A loop phenylalanine, flanked in the binding site by charged side chains, is the landmark of our target, protein RnfH from Neisseria gonorrhoeae. The binder is an antibody Fv. Every structure and outcome here is a computed prediction, and none comes from an experiment.

Target sequence: MLEIEIVYGLPDRQVLKTMQLAEGTTVRTAALQSGLDGIFENLNLHSAPLGIFGKAVKDDTPLRDGDRIEVYRPLLIDPKEARRKRVQNQEE

Starting design: VH: QVQLVQSGAEVKKPGASVKVSCKASGYTFGFDFMHWVRQAPGQGLEWMGRINLEEGKAKYAPRLQDRVTMTRDTSTSTVYMELSSLRSEDTAVYYCARDAVVFPYGGGSGFYWGQGTTVTVSS VL: DVVMTQSPLSLPVTLGQPASISCKSSQSEDERKGPYFMNWFQQRPGQSPRRLIYKASNRESGVPDRFSGSGSGTDFTLKISRVEAEDVGVYYCMQDGIKRSTFGQGTRLEIK

The two are predicted to dock like this:
Amino acid sequence: MLEIEIVYGLPDRQVLKTMQLAEGTTVRTAALQSGLDGIFENLNLHSAPLGIFGKAVKDDTPLRDGDRIEVYRPLLIDPKEARRKRVQNQEE
Amino acid sequence: QVQLVQSGAEVKKPGASVKVSCKASGYTFGFDFMHWVRQAPGQGLEWMGRINLEEGKAKYAPRLQDRVTMTRDTSTSTVYMELSSLRSEDTAVYYCARDAVVFPYGGGSGFYWGQGTTVTVSS
Amino acid sequence: DVVMTQSPLSLPVTLGQPASISCKSSQSEDERKGPYFMNWFQQRPGQSPRRLIYKASNRESGVPDRFSGSGSGTDFTLKISRVEAEDVGVYYCMQDGIKRSTFGQGTRLEIK
């Protein structure tokens, strides 16, 4: 079992949750199981950018014990991160 | 303004327990961490543990885990640290400190300290 | 357990001169999380500590720009570009973490 934390927040409110997850769980799977979208009604956990220890990661990144997942607001993405995400998603 | 106000000084005998309170104000309580840190006279800072205020779950320093308990009361915005089986080496100033998680792209949050609570353990 | 080692432990500095404090973590397996959880605190005589730096290099609000932090992996540095009299005190690094947090032993900065 992995012990991880996941965090999301607005400028005036943040929520951090602890999760126990099976080995091999990916970062997107963990986000979808977090229940954060029940707390923040405008949060789309299927598409929100994700990071680990302040660094953006791909959805299929496997978690390691002790990871902290960050759920980013799309409108607050660092310009460098936003440029990388656009390049990554240009397959359409 | 974020404030952490701790309970007053305590004098205890060896073998007793002490429970220090930390009342938070100036922000929405219950969604971050509270650390407890102590400092013996003339010594450095020693991390005692932290409590996740949303979940009410704590992590403790291994040296103290058998003697320390951290709890919170969300209705009063108060965190408690209880240290049992006191020894003279537990004489210290005890601090609570707020740990608000800092988001990589959002506004910052503070790391705030209470004023400290002196606990003196003497026979 | 993680050990945070600071050097020097005592740092006499002439007013207006730079100062530098090193902090090293005992665990290389912390490389992904090292900067993310690295903090620096100042404790002035008779006061509670205050945070100066978070995430290794970010200055806390209200901290003068003469304070800066850097580092990665297991090696971190706090610098003061021009020491002022109000900077007297003890400086601590701290590595936060999901399971536990650890302070360095402290560096006493004094004006000589």

Antibody residues carry H: or L: for the heavy or light chain, numbered sequentially along each, while target residues have no prefix. Each mutant is made from the best design so far, the parent, and compared with it.

What happens if we change L:Lys99 to His, in CDR-L3?

Prediction: The mutant is level with the parent by the score. Lysine forms a salt bridge with Asp65, whereas histidine, in a shifted pose, hydrogen-bonds to it and rests against Glu3. The trade appears even, and the parent stays.

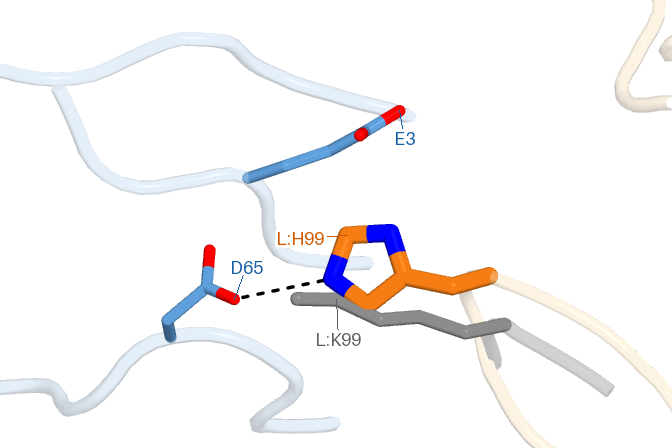
L:Lys99 to His near Glu3 and Asp65, with the old side chain gray, the new one orange and target residues blue. In every panel, a dashed line is a polar contact in that particular model; the description keeps to bonds found in a majority of the models.

What about L:Arg32 to His, in CDR-L1?

Prediction: Affinity is expected to stay much the same, so arginine remains. It touches Phe53 and pairs with Asp67, but also lies against the like-charged Arg64. Histidine touches Lys55 instead, perhaps giving up an attraction and a repulsion together.

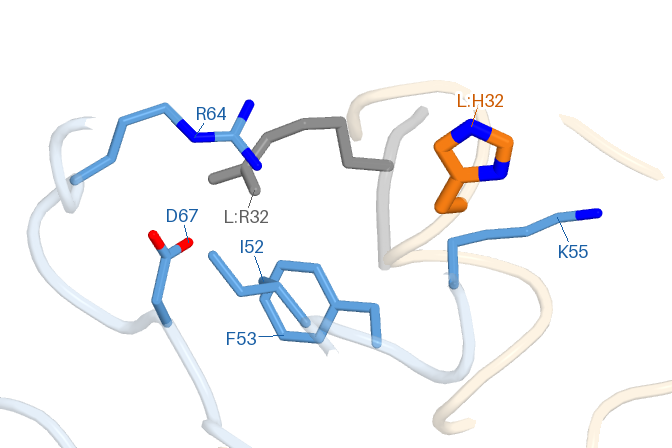
L:Arg32 to His, with Phe53, Lys55, Arg64 and Asp67.

Suppose we combine H:Phe31 to Asp, L:Arg32 to Tyr and L:Ile98 to Phe?

Prediction: By the model, binding is about equally likely, and nothing is kept. As the pose shifts, H:31 in CDR-H1 trades contact with Val15 for a hydrogen bond to the Gln14 backbone. L:Tyr32 loses the Asp67 salt bridge but hydrogen-bonds to Arg64, and L:Phe98 adds Glu3 to isoleucine's contacts with Glu5 and Gly66.

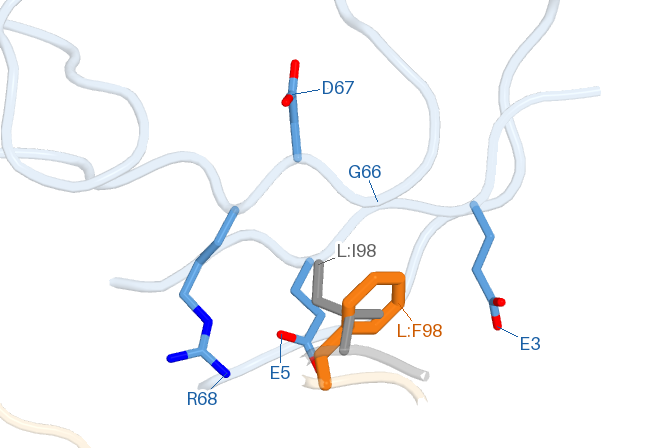
L:Ile98 to Phe, with Glu3, Glu5 and Gly66.

How do H:Lys59 to Leu, H:Pro104 to Tyr and L:Phe37 to Val fare together?

Prediction: The modelled interface holds steady overall, and the parent stands. Leucine cannot make lysine's salt bridge with Glu3, and valine only grazes Phe53 where phenylalanine meets both Phe53 and Arg68. In the altered pose, H:104 in CDR-H3 leaves Tyr72 for Leu75 and Ile77, possibly offsetting those losses.

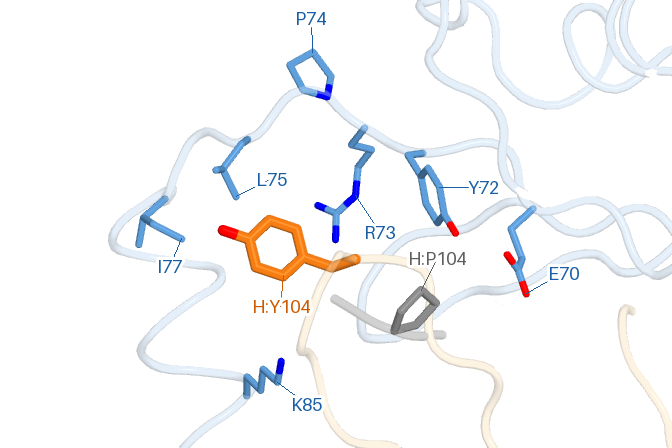
H:Pro104 to Tyr, with Tyr72, Leu75 and Ile77.

What follows from H:Glu54 to Met with L:Ile98 to Lys?

Prediction: The score is much the same, so neither is adopted. In CDR-H2, methionine lies against Gln14, Val15 and Leu16, where glutamate hardly reaches the target. Lysine leaves Glu5 and hydrogen-bonds to the Asp65 backbone. Against these gains, the pose moves and H:Arg50 loses its salt bridge with Glu5.

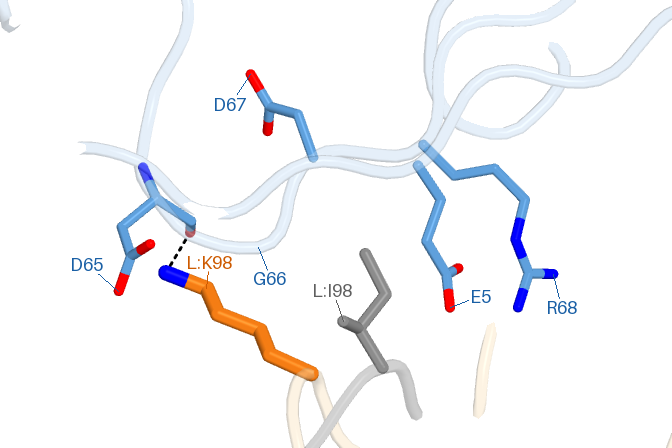
L:Ile98 to Lys, with Glu5, Asp65 and Gly66.

And H:Pro104 to Gly alongside L:Arg32 to Tyr?

Prediction: No real change in affinity is expected, and the parent remains. Glycine gives up most of proline's contact with Tyr72 as the pose adjusts. Tyrosine keeps Phe53 and hydrogen-bonds to Arg64 and Asp67, suggesting that a neutral polar ring can stand in for arginine.

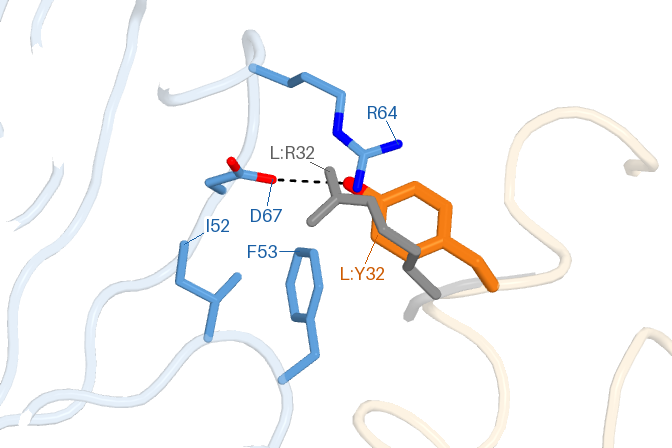
L:Arg32 to Tyr, with Phe53, Arg64 and Asp67.

Where do H:Glu54 to Phe, L:Lys33 to Asp and L:Tyr36 to Ile take us?

Prediction: This mutant roughly ties by the score and is set aside. H:Phe54 reaches the hydrophobic Val15 and Ile39, while L:33 moves from Phe53 to Lys55. Isoleucine makes no lasting contact, whereas L:Tyr36 covers Phe53, Gly54 and Arg68 and hydrogen-bonds to Glu70. Gains and losses may be cancelling.

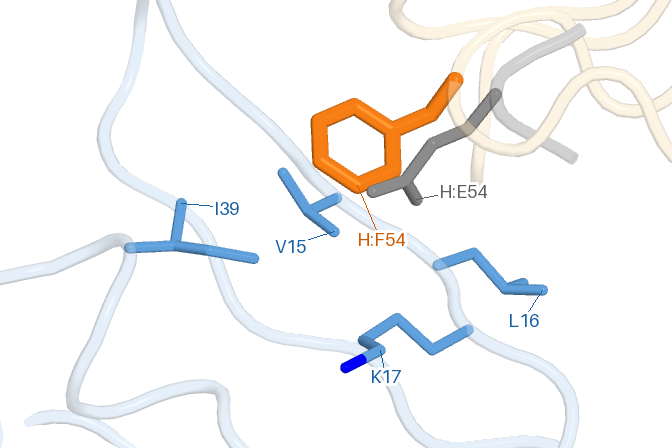
H:Glu54 to Phe, with Val15, Leu16, Lys17 and Ile39.

What does L:Tyr36 to Val do alone?

Prediction: The mutant is less likely to bind, by the model, and is dropped. It has no reliable pose, so we can only infer why: valine lacks both the ring that spans Phe53 and Arg68 and the hydroxyl that can reach Glu70.

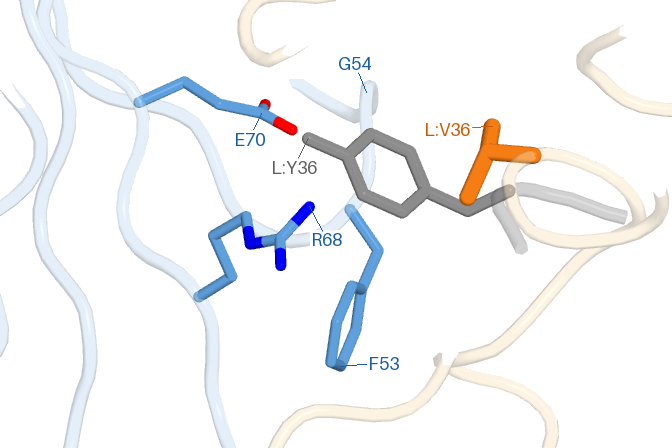
L:Tyr36 to Val, with Phe53, Gly54, Arg68 and Glu70.

What if we reverse a charge, with L:Arg32 to Glu?

Prediction: This is expected to reduce affinity sharply, and arginine stays. The model cannot place the mutant with confidence. Although glutamate might suit Arg64, it would also face arginine's former partner Asp67, so repulsion is a plausible cause.

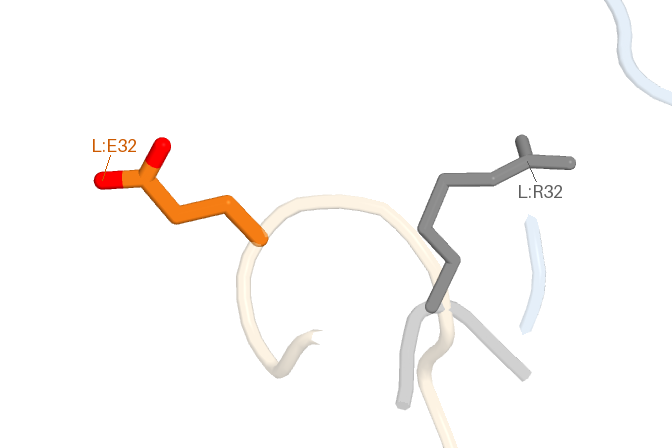
L:Arg32 to Glu, with the parent overlaid on the mutant's pose.

How does H:Phe31 to Trp combine with L:Tyr36 to Val?

Prediction: The pair is inferior by the score and is discarded. With the pose uncertain, we cannot tell whether tryptophan keeps phenylalanine's contact with Val15. The valine, already unfavorable alone, could account for the decline.

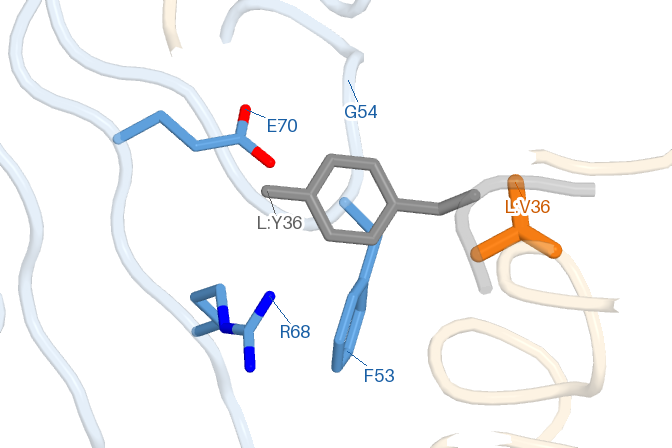
L:Tyr36 to Val in the double mutant, with Phe53, Gly54, Arg68 and Glu70.

What comes of H:Glu55 to Gln, in CDR-H2?

Prediction: The modelled interface improves, and this mutant becomes the parent. The local contacts do not explain it, since glutamate hydrogen-bonds to the side chain and backbone of Thr18, which glutamine merely brushes. The benefit may lie elsewhere: H:Val101 meets Gln14, H:Phe103 meets Tyr72, and L:Lys55 gains a salt bridge with Glu70.

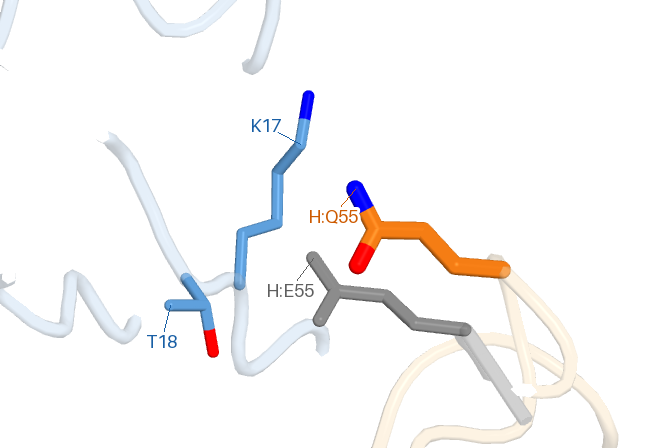
H:Glu55 to Gln, with Lys17 and Thr18.

What is the effect of L:Tyr36 to Thr?

Prediction: The modelled interface deteriorates greatly, and tyrosine is retained. No dependable pose emerges. Threonine has a hydroxyl, but is presumably too short to bring it to Glu70 or to cover Phe53 and Arg68.

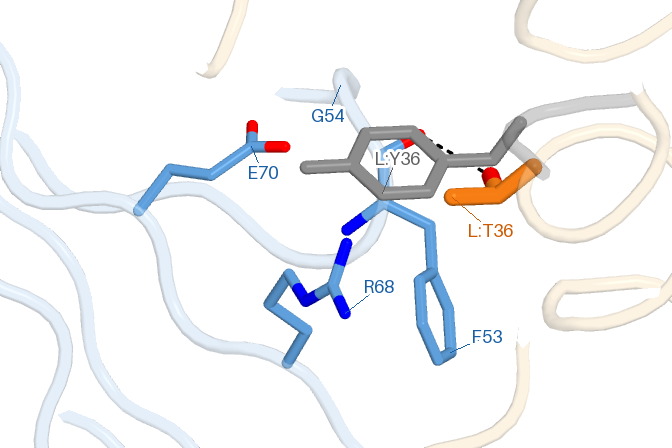
L:Tyr36 to Thr, with Phe53, Gly54, Arg68 and Glu70.

Suppose we join H:Glu54 to Phe, L:Arg32 to Tyr and L:Lys99 to His?

Prediction: Together they are expected to enhance affinity, and all three are carried forward. H:Phe54 settles against Val15, Lys17 and Ile39, where glutamate only skims Lys17. L:Tyr32 hydrogen-bonds to Lys55, replacing an arginine that touches Phe53 but sits near the positive Arg64. L:His99 contacts Glu3 and hydrogen-bonds to Asp65, which lysine scarcely reaches in this parent. Each has appeared in a mutant that tied, and none can be credited alone.

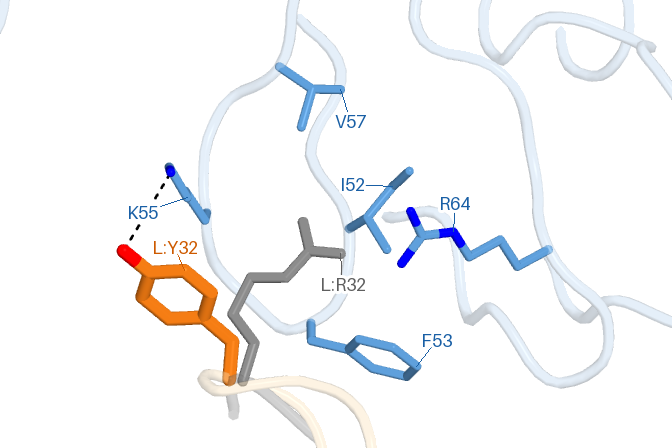
L:Arg32 to Tyr, with Phe53, Lys55 and Arg64.

What does H:Phe31 to Asp do by itself?

Prediction: The mutant is about as likely to bind, by the model, and is not kept. Phenylalanine now lies against Arg13 and Val15. Aspartate touches Arg13 and Gln14 but forms no salt bridge, apparently exchanging one modest contact for another.

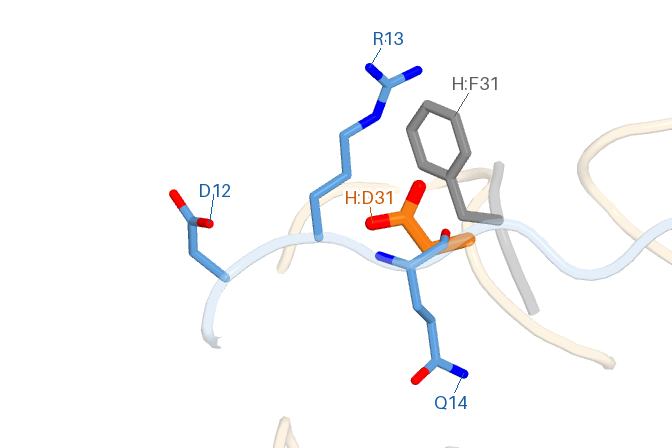
H:Phe31 to Asp near Asp12, Arg13 and Gln14, with the parent overlaid on the mutant's pose.

And if H:Thr28 to Arg accompanies H:Phe31 to Asp?

Prediction: The pair is superior by the score, and both are kept. Threonine has no stable contact, whereas H:Arg28 lies against Arg13 despite their like charges. H:Asp31 now forms a salt bridge with Arg13, and H:Val102 gains Val7 while H:Pro104 loses Tyr72. Since aspartate alone changes little, the arginine seems to matter, perhaps by helping to position that bridge, though it is never tested alone.

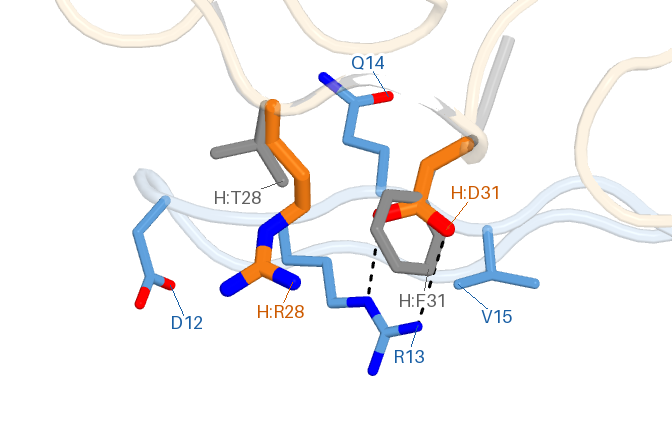
H:Thr28 to Arg and H:Phe31 to Asp, with Asp12, Arg13, Gln14 and Val15.

This last mutant is the best overall, far superior to the start by the score, with a confidently predicted interface. It carries H:Thr28 to Arg, H:Phe31 to Asp, H:Glu54 to Phe, H:Glu55 to Gln, L:Arg32 to Tyr and L:Lys99 to His.

Final design: VH: QVQLVQSGAEVKKPGASVKVSCKASGYRFGDDFMHWVRQAPGQGLEWMGRINLFQGKAKYAPRLQDRVTMTRDTSTSTVYMELSSLRSEDTAVYYCARDAVVFPYGGGSGFYWGQGTTVTVSS VL: DVVMTQSPLSLPVTLGQPASISCKSSQSEDEYKGPYFMNWFQQRPGQSPRRLIYKASNRESGVPDRFSGSGSGTDFTLKISRVEAEDVGVYYCMQDGIHRSTFGQGTRLEIK

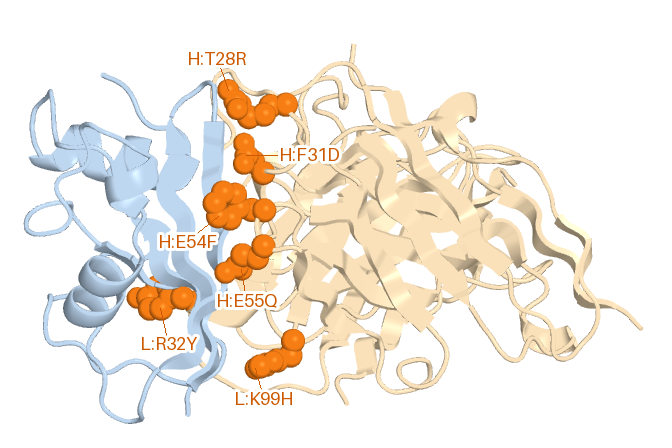
The whole final complex, with the target pale blue, the binder pale orange and substituted side chains as orange spheres.

So what does this target want? The predictions favor tyrosine at L:36, covering Phe53 and Arg68 beside L:Phe37 and hydrogen-bonding to Glu70. They favor neutral glutamine over glutamate at H:55. As groups, they favor rings at H:54, L:32 and L:99, and H:Arg28 with H:Asp31 around Arg13. The final model also rests on H:Phe33 against Leu16, H:Phe103 against Val7 and Tyr72, and H:Tyr105 along Gly9 to Pro11, while the positive H:Arg50, H:Lys59 and L:Lys55 pair with Glu5, Glu3 and Glu70 respectively.

The predictions disfavor glutamate at L:32 and small branched side chains at L:36, where isoleucine breaks even only in the company of other substitutions.